# Substitutions in a minibinder against a Streptomyces EFG/EF2 domain protein

The starting design is a 90-residue minibinder that lays two helices across the strands and loops of its target, a translation elongation factor EFG/EF2 domain-containing protein from Streptomyces. All structures and effects on binding here are a prediction model's presumably reasonable guesses, not measurements.

Target, possibly a single domain of the protein: MANGRSITGRPEPAVVTALPRAVPGIRVCVRLNLGGCGPYAHIVADVEPPGPVGGLELLSAVPEELLPREHLPALREGLLEGLDGVAAAVLVTGGHYHDVDSCDLGYLIAGRQAGRAALVGAGLLPPGEAETLRWASWPGRPRPRRGRTDRRP

Starting design: VDLADPNSPGPGGRRMRRLIRLLEMADSYRRAIPLIHRIIARLQRELAAAIGAGDEPEQRKVAARLRDHRRALAETKARLAEVERQLRAM

The predicted pose of the binder on its target:
């Protein structure tokens, strides 16, 4: 920040952090409430270091019916929150859409968890932060070690 | 009814909303293709490194991702071509 602190008393970032390494294959499947309907959202995405423009770029490699464009603003907003100012390029490579249960709130939550997952996977957040990401999974997700009583079959 | 107005409820508005949607889809696919190429290039380097290290589990993991992204590239190019065809037909 060239002028130091903002009016809110929090300094503005002077330098935008870029995601330092790729975190591929983040799956987020939000299923929060099934009373009458949703929220639901299901995406698979690669989160990559940013392109030359910087900031957040959200792009889709799936057909409209798997991720209707009307939900991209909510997904982007969630990603902005989850990445917490870290620049990245996000490519959606998979998903599932439910015409009743899929909604903006679901995609907002999915974006938030995908962004946080990318920070954990890229080493910008402690591995223990993965435990708060109840709907997210990815190949490199940290797992706590619990000795020989591990319940995996 | 304003046929150029995308907020119109009539047929002109529906046609304009379709046009806008198709243009946005084309732009998105066009921008996705370079990102997919960049991912593929990285995966190719990772595969070469895994082969050089003799890391067979890593080789299989990276090869599978490379295959998936090559398919995504081909599908995205095909979807872009279809969107471009629809735009020309409007």
């Amino acid at each position: 920040m060239a002028n130091g602190r903002s009016i809110t008393g929090r300094p503005e970032p002077a330098v935008v952090t870029a995601l330092p390494r790729a975190v591929p294959g983040i799956r987020v499947c939000v299923r929060l409430n099934l009373g009458g309907c949703g929220p639901y959202a299901h995406i698979v995405a690669d989160v990559e270091p940013p392109g030359p423009v910087g900031g957040l770029e959200l792009l889709s490699a799936v057909p409209e019916e798997l991720l209707p464009r009307e939900h991209l603003p909510a997904l982007r907003e969630g990603l902005l929150e989850g990445l917490d100012g870290v620049a990245a390029a996000v490519l959606v490579t998979g998903g599932h859409y439910h015409d009743v249960d899929s909604c903006d709130l679901g995609y907002l939550i999915a974006g938030r968890q995908a962004g946080r997952a990318a920070l954990v996977g890229a080493g910008l957040l402690p591995p223990g932060e993965a435990e708060t990401l109840r709907w997210a999974s990815w190949p490199g997700r940290p797992r706590p070690r619990r000795g020989r009583t591990d319940r995996r079959p | 009814v304003d046929l150029a107005d995308p907020n119109s409820p009539g047929p002109g508005g529906r046609r304009m909303r379709r046009l806008i949607r198709l243009l946005e889809m084309a732009d998105s696919y066009r921008r996705a293709i370079p990102l997919i190429h960049r991912i593929i290039a990285r995966l190719q380097r990772e595969l070469a490194a895994a082969i050089g290290a003799g890391d067979e589990p890593e080789q299989r993991k990276v090869a599978a991702r490379l295959r998936d992204h090559r398919r995504a590239l081909a599908e995205t190019k095909a979807r872009l071509a279809e969107v471009e065809r629809q735009l020309r037909a409007m």

On binder helix 1, Ala32, Leu35, Ile36 and Ile39 cover a hydrophobic patch formed by target Leu59, Ala89 and Leu91, flanked by polar contacts from binder Arg31, Arg38 and Arg42. Helix 2 adds Arg65, His69 and Arg79. Each round modifies the running best, initially this design, and substitutions carry forward only if the variant ranks better.

## Round 1: P34V, H69Q

Binder Pro34 has no stable target contact, while His69 hydrogen-bonds to target Asp46. The variant ranks worse than the running best.

Gln69 keeps the hydrogen bond, but binder Ile39 loses its packing against target Leu91. That loosening may explain the decline, though either substitution could be responsible.

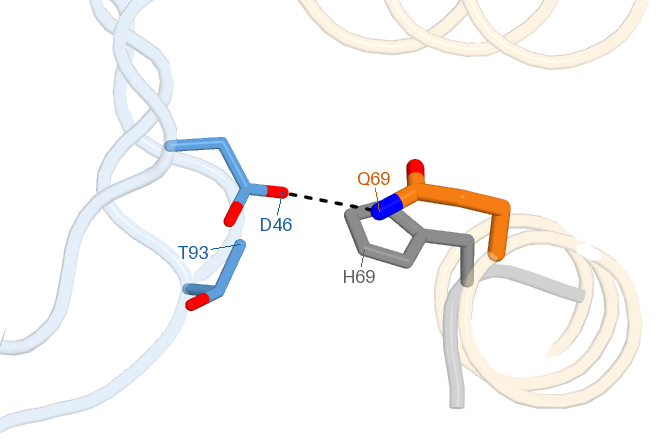
H69Q beside target Asp46 and Thr93, with the old side chain gray, the new one orange and target residues blue. Only one of the repeated predictions is pictured each time, with dashes for its possible hydrogen bonds; the discussion ignores those that don't recur across predictions.

## Round 2: T76S, R79V

Binder Thr76 grazes target Ala61, and Arg79 hydrogen-bonds to that residue's backbone while resting on target Val62 and Pro63. This variant is expected to be a much weaker binder.

Ser76 keeps its light touch, but Val79 makes no lasting contact. Valine is short and has no side-chain donor, so losing the hold on this loop is the likely cause.

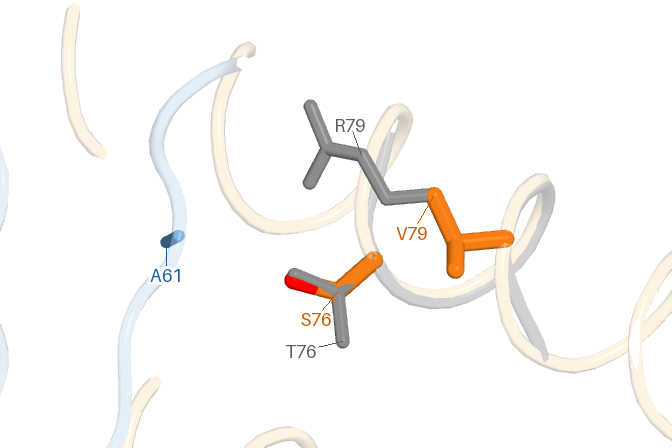
R79V and T76S near target Ala61, with the old binder laid onto the new pose.

## Round 3: E24D, H69N

Binder Glu24 brushes target Arg69, and binder His69 bonds to target Asp46. The pair is inferior by the score.

Asp24 gains packing and a salt bridge with target Arg69, while Asn69 hardly reaches Asp46. The lost hydrogen bond may outweigh the new bridge.

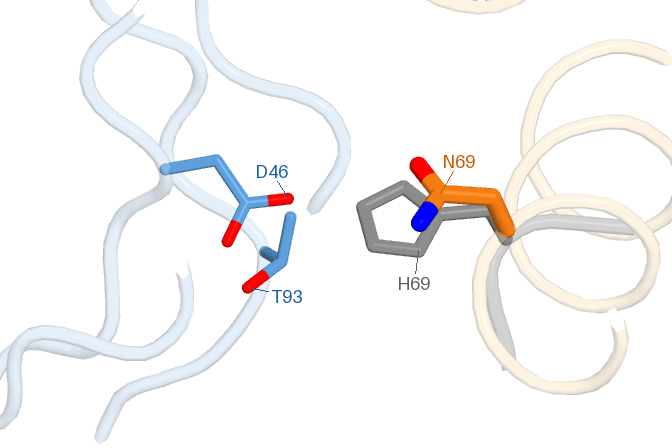
H69N with target Asp46 and Thr93.

## Round 4: I36L, H69M

Binder Ile36 sits against target Leu91, and His69 pairs with target Asp46. Together the substitutions are expected to reduce affinity.

Leu36 still meets Leu91, but binder Ile39 no longer does. Met69 trades the hydrogen bond for packing on target Thr93, and binder Arg65 picks up a salt bridge to Asp46, apparently too little compensation.

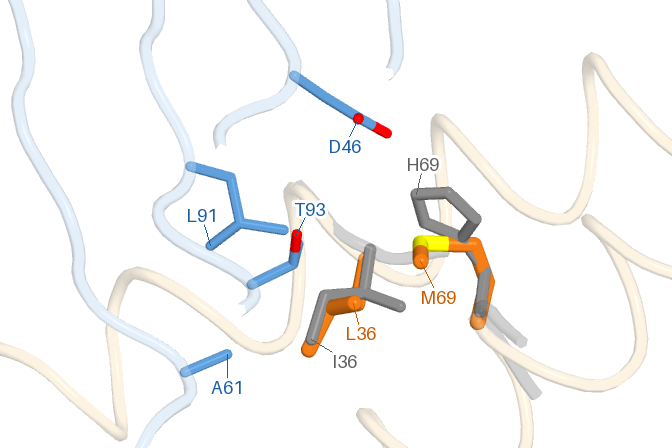
I36L and H69M among target Asp46, Ala61, Leu91 and Thr93.

## Round 5: R21V, A32L, R42Q, R65N

Binder Arg21 skims target Arg69, Ala32 rests on target Leu59, and Arg65 on target Pro24. Binder Arg42 lies against target Ala22 and forms a salt bridge with target Glu48. The combination ranks far worse.

No reliable bound arrangement emerges. Crowding at position 32 and loss of the salt bridge are both plausible causes.

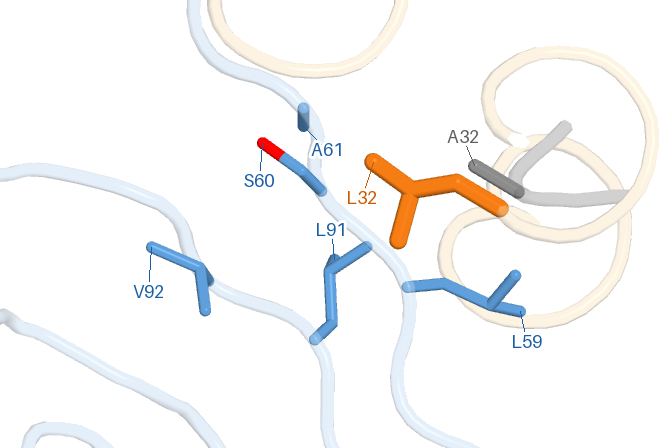
A32L laid onto the earlier pose, near target Leu59, Ala61 and Leu91.

## Round 6: Y29H, R65K

Binder Tyr29 lightly touches target Ser60 and Val62, and Arg65 leans on target Pro24. The ranking is essentially unchanged.

His29 just reaches Ser60, and Lys65 only grazes Pro24, suggesting that these contacts contribute little.

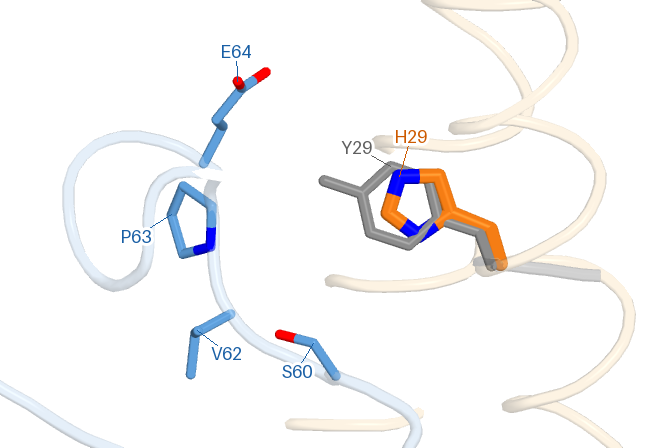
Y29H beside target Ser60, Val62, Pro63 and Glu64.

## Round 7: R42W

Binder Arg42 contacts target Ala22 and pairs with target Glu48. Tryptophan here is expected to reduce affinity greatly.

The binder can no longer be placed with confidence. This lone substitution suggests that the site needs a flexible, positive side chain, which a bulky neutral ring cannot imitate.

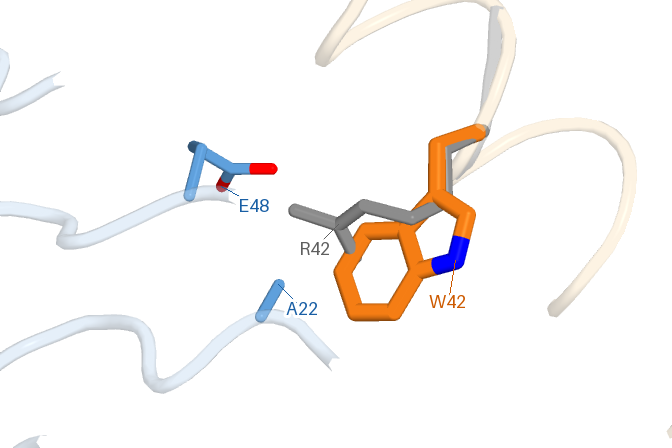
R42W laid onto the earlier pose, with target Ala22 and Glu48.

## Round 8: E24R, Y29F, I39S, R79M

Binder Glu24 and Tyr29 make only glancing contacts. Ile39 packs against target Glu48 and Leu91, and Arg79 holds the target loop from Ala61 to Pro63. By the score, the variant is far inferior.

Its placement is uncertain. Serine presumably gives up hydrophobic packing and methionine the backbone hydrogen bond, but the effects cannot be separated.

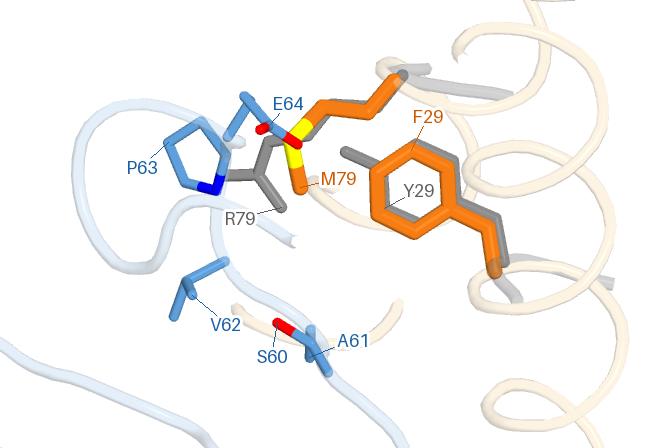
R79M and Y29F laid onto the earlier pose, along target Ser60 to Glu64.

## Round 9: R21A

Binder Arg21 only just meets target Arg69. Predicted affinity stays about the same.

Ala21 has no persistent contact, so the arginine seems dispensable.

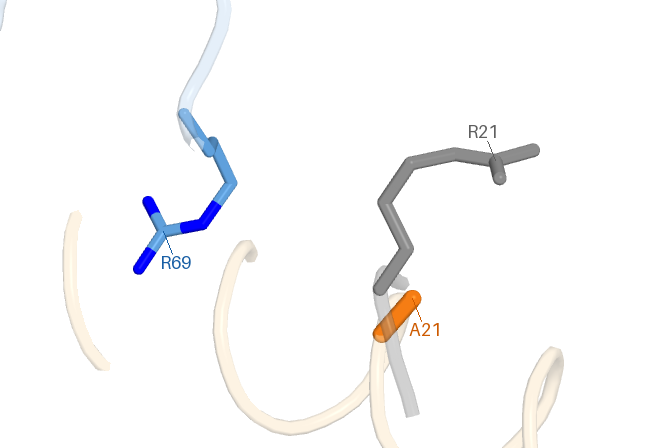
R21A near target Arg69.

## Round 10: R21E, Y29F, R31H, R42F

Binder Arg21 and Tyr29 skim the target. Arg31 forms a salt bridge with target Glu57 and lies on target Leu59, while Arg42 engages target Ala22 and Glu48. A much weaker binder is expected.

No dependable pose is found. A ring at position 42 echoes round 7 and may be enough to explain this, though the other substitutions could contribute.

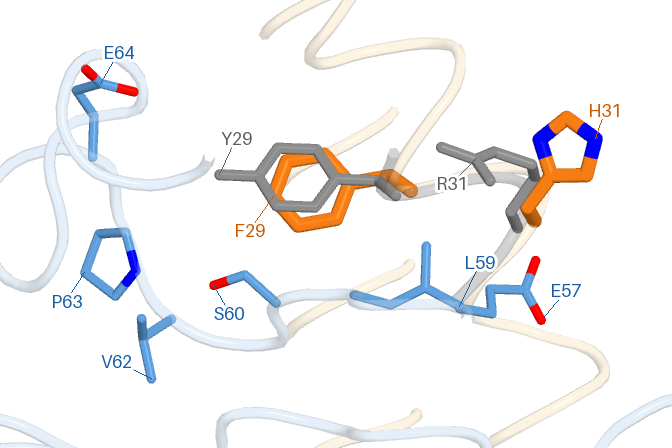
Y29F and R31H laid onto the earlier pose, near target Glu57, Leu59, Ser60 and Val62.

## Round 11: R21Y, A32L, L35F, H69F

Binder Leu35 nestles among target Glu48, Leu59, Ala89 and Leu91. Binder Ala32 also meets Leu59, His69 bonds to target Asp46, and Arg21 brushes target Arg69. This set ranks far worse.

The model cannot settle on a complex. Larger side chains may overfill the hydrophobic patch, and phenylalanine cannot supply histidine's hydrogen bond.

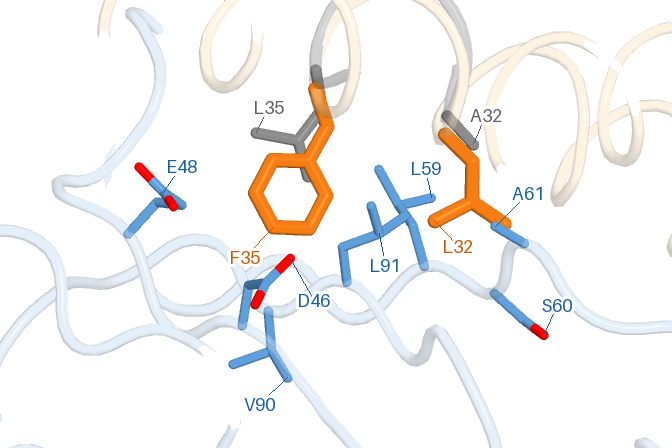
L35F and A32L laid onto the earlier pose, by target Glu48, Leu59 and Leu91.

## Round 12: A4G, P34V

Neither binder Ala4, in a loop, nor Pro34, in helix 1, holds a target contact. The variant ranks better and becomes the running best.

Neither new residue engages the target, so contacts do not explain the gain. Replacing proline may steady the helix, although P34V is not tested alone and also appears in the poorer variant of round 1.

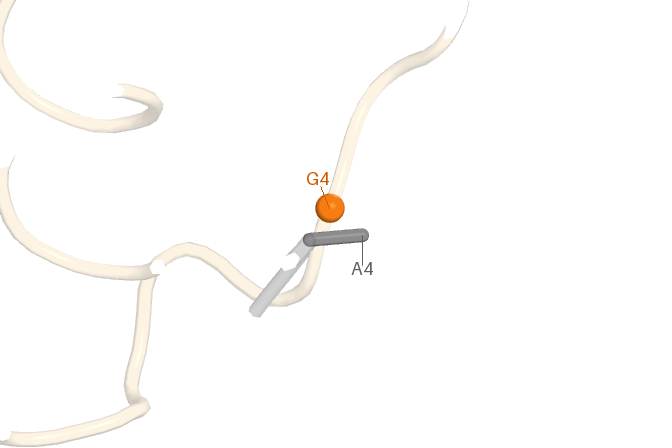
A4G, with the old binder laid onto the new pose and no target residue close enough to draw.

## Round 13: R65S

Binder Arg65 rests against target Pro24. The substitution is expected to enhance affinity and is carried forward.

Ser65 has no stable target contact. The Pro24 packing appears unnecessary, as round 6 suggests, but the contacts offer no reason for an improvement.

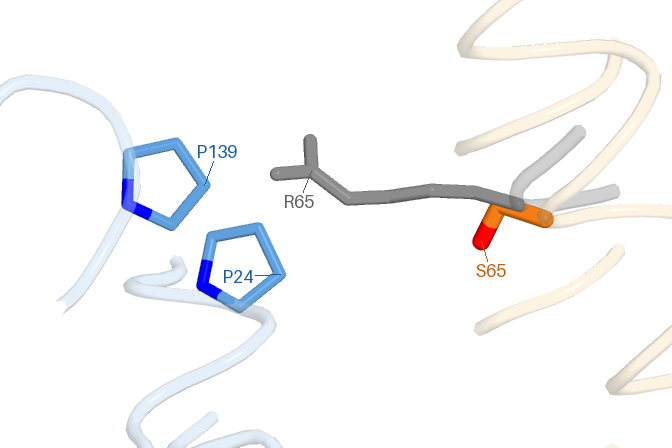
R65S with target Pro24 and Pro139.

## Round 14: I39K

Binder Ile39 covers target Glu48 and Leu91. The lysine variant is far inferior by the score.

It has no trustworthy pose. Despite the nearby glutamate, this site probably needs hydrophobic packing, and burying a charge beside leucine would be costly.

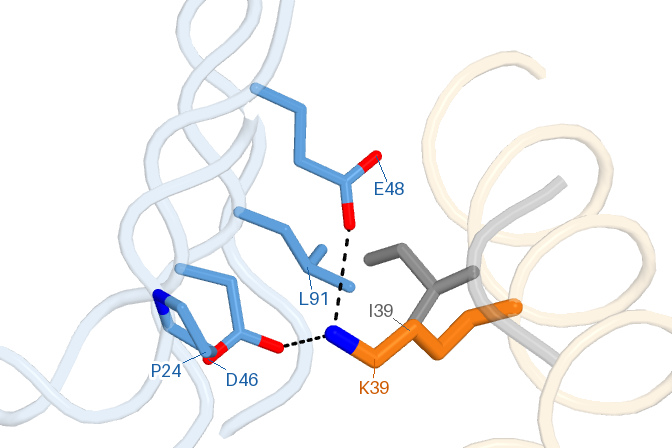
I39K among target Pro24, Asp46, Glu48 and Leu91.

## Round 15: R71A

Binder Arg71, on helix 2, makes no regular contact with the target. With alanine there, the design ranks worse.

Ala71 makes none either, leaving the decline unexplained by contacts. An effect on the binder's own fold is possible.

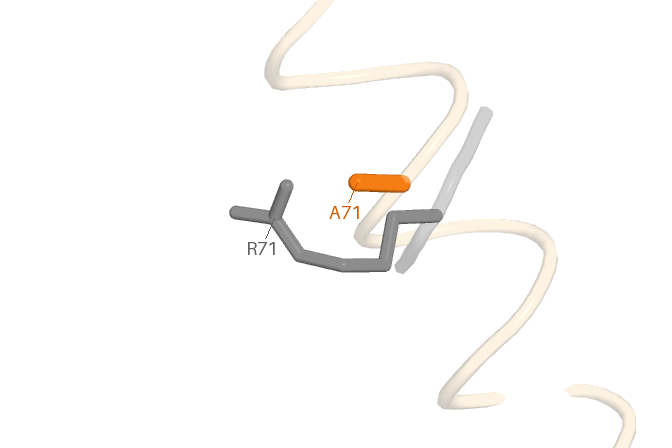
R71A, with no target residue near enough to show.

## Round 16: R15A

Binder Arg15, on helix 1, has no consistent target partner. The variant ranks about level with the running best and is not kept.

Ala15 also lacks a partner, which fits a neutral result.

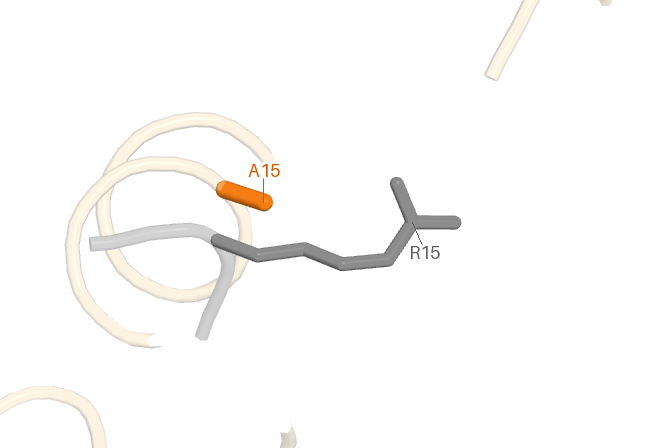
R15A, with no target residue within drawing range.

## Round 17: R15A, S28D, H37Q, A81V

Binder Ser28 grazes target Leu59, while Arg15, His37 and Ala81 have no lasting target contacts. The variant is expected to be a stronger binder, and all four substitutions enter the running best.

Asp28 forms a salt bridge with target Arg69, and the other three remain unengaged. This charge pairing is the likeliest explanation, although no variant isolates S28D.

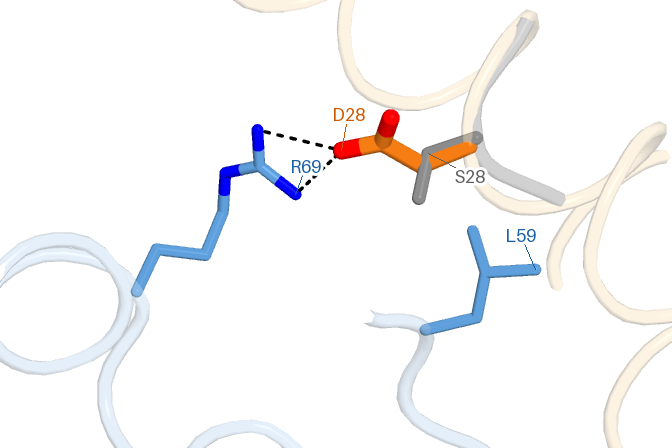
S28D with target Leu59 and Arg69.

## Round 18: E24D

Binder Glu24 lightly touches target Arg69. Little change in affinity is expected, and the running best stands.

Asp24 also only brushes Arg69. The salt bridge of round 3 does not appear, perhaps because binder Asp28 now occupies that arginine.

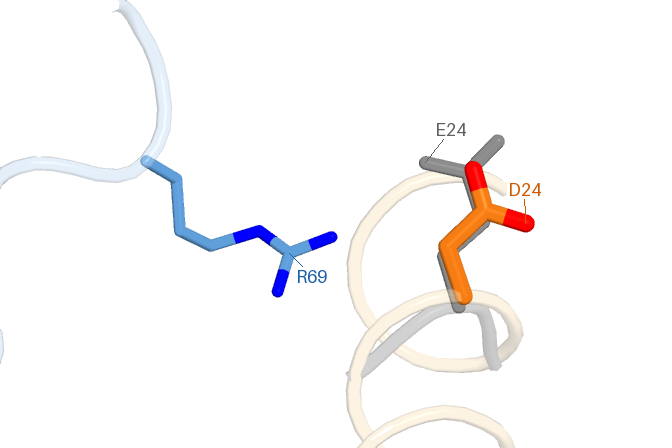
E24D beside target Arg69.

## The final design

The overall best is the round 17 design, carrying A4G, R15A, S28D, P34V, H37Q, R65S and A81V. It ranks far better than the start, and its interface is predicted with confidence.

Final sequence: VDLGDPNSPGPGGRAMRRLIRLLEMADDYRRAIVLIQRIIARLQRELAAAIGAGDEPEQRKVAASLRDHRRALAETKARLVEVERQLRAM

Binder Met25 and Asp28 now engage target Arg69. Most starting contacts persist, apart from binder Arg31's salt bridge and the packing at binder positions 32 and 65.

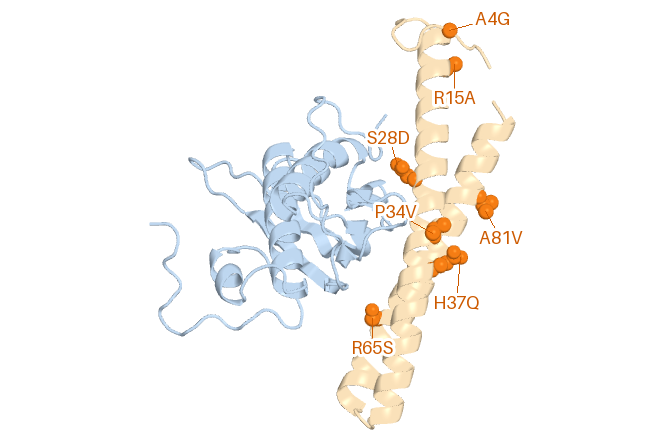
The final complex, with the target pale blue, the binder pale orange and side chains that differ from the start as orange spheres.

## What this target wants from a binder

The predictions favor an aliphatic core of binder Leu35, Ile36 and Ile39 over target Leu59, Ala89 and Leu91, with binder Arg31 also lying on Leu59. Around that core they favor polar side chains of suitable reach: Arg42 for target Glu48, His69 for target Asp46, Arg38 and Arg79 for the backbones of target Pro49 and Ala61, and probably Asp28 for target Arg69. Serine is preferred to arginine at binder position 65, and a helix without proline at 34 may help.

The clearest things to avoid in the binder are tryptophan at 42 and lysine at 39, with a smaller predicted cost for alanine at 71. Enlarging Ala32 or Leu35 and replacing His69 or Arg79 also look unfavorable, though that evidence comes only from combined substitutions.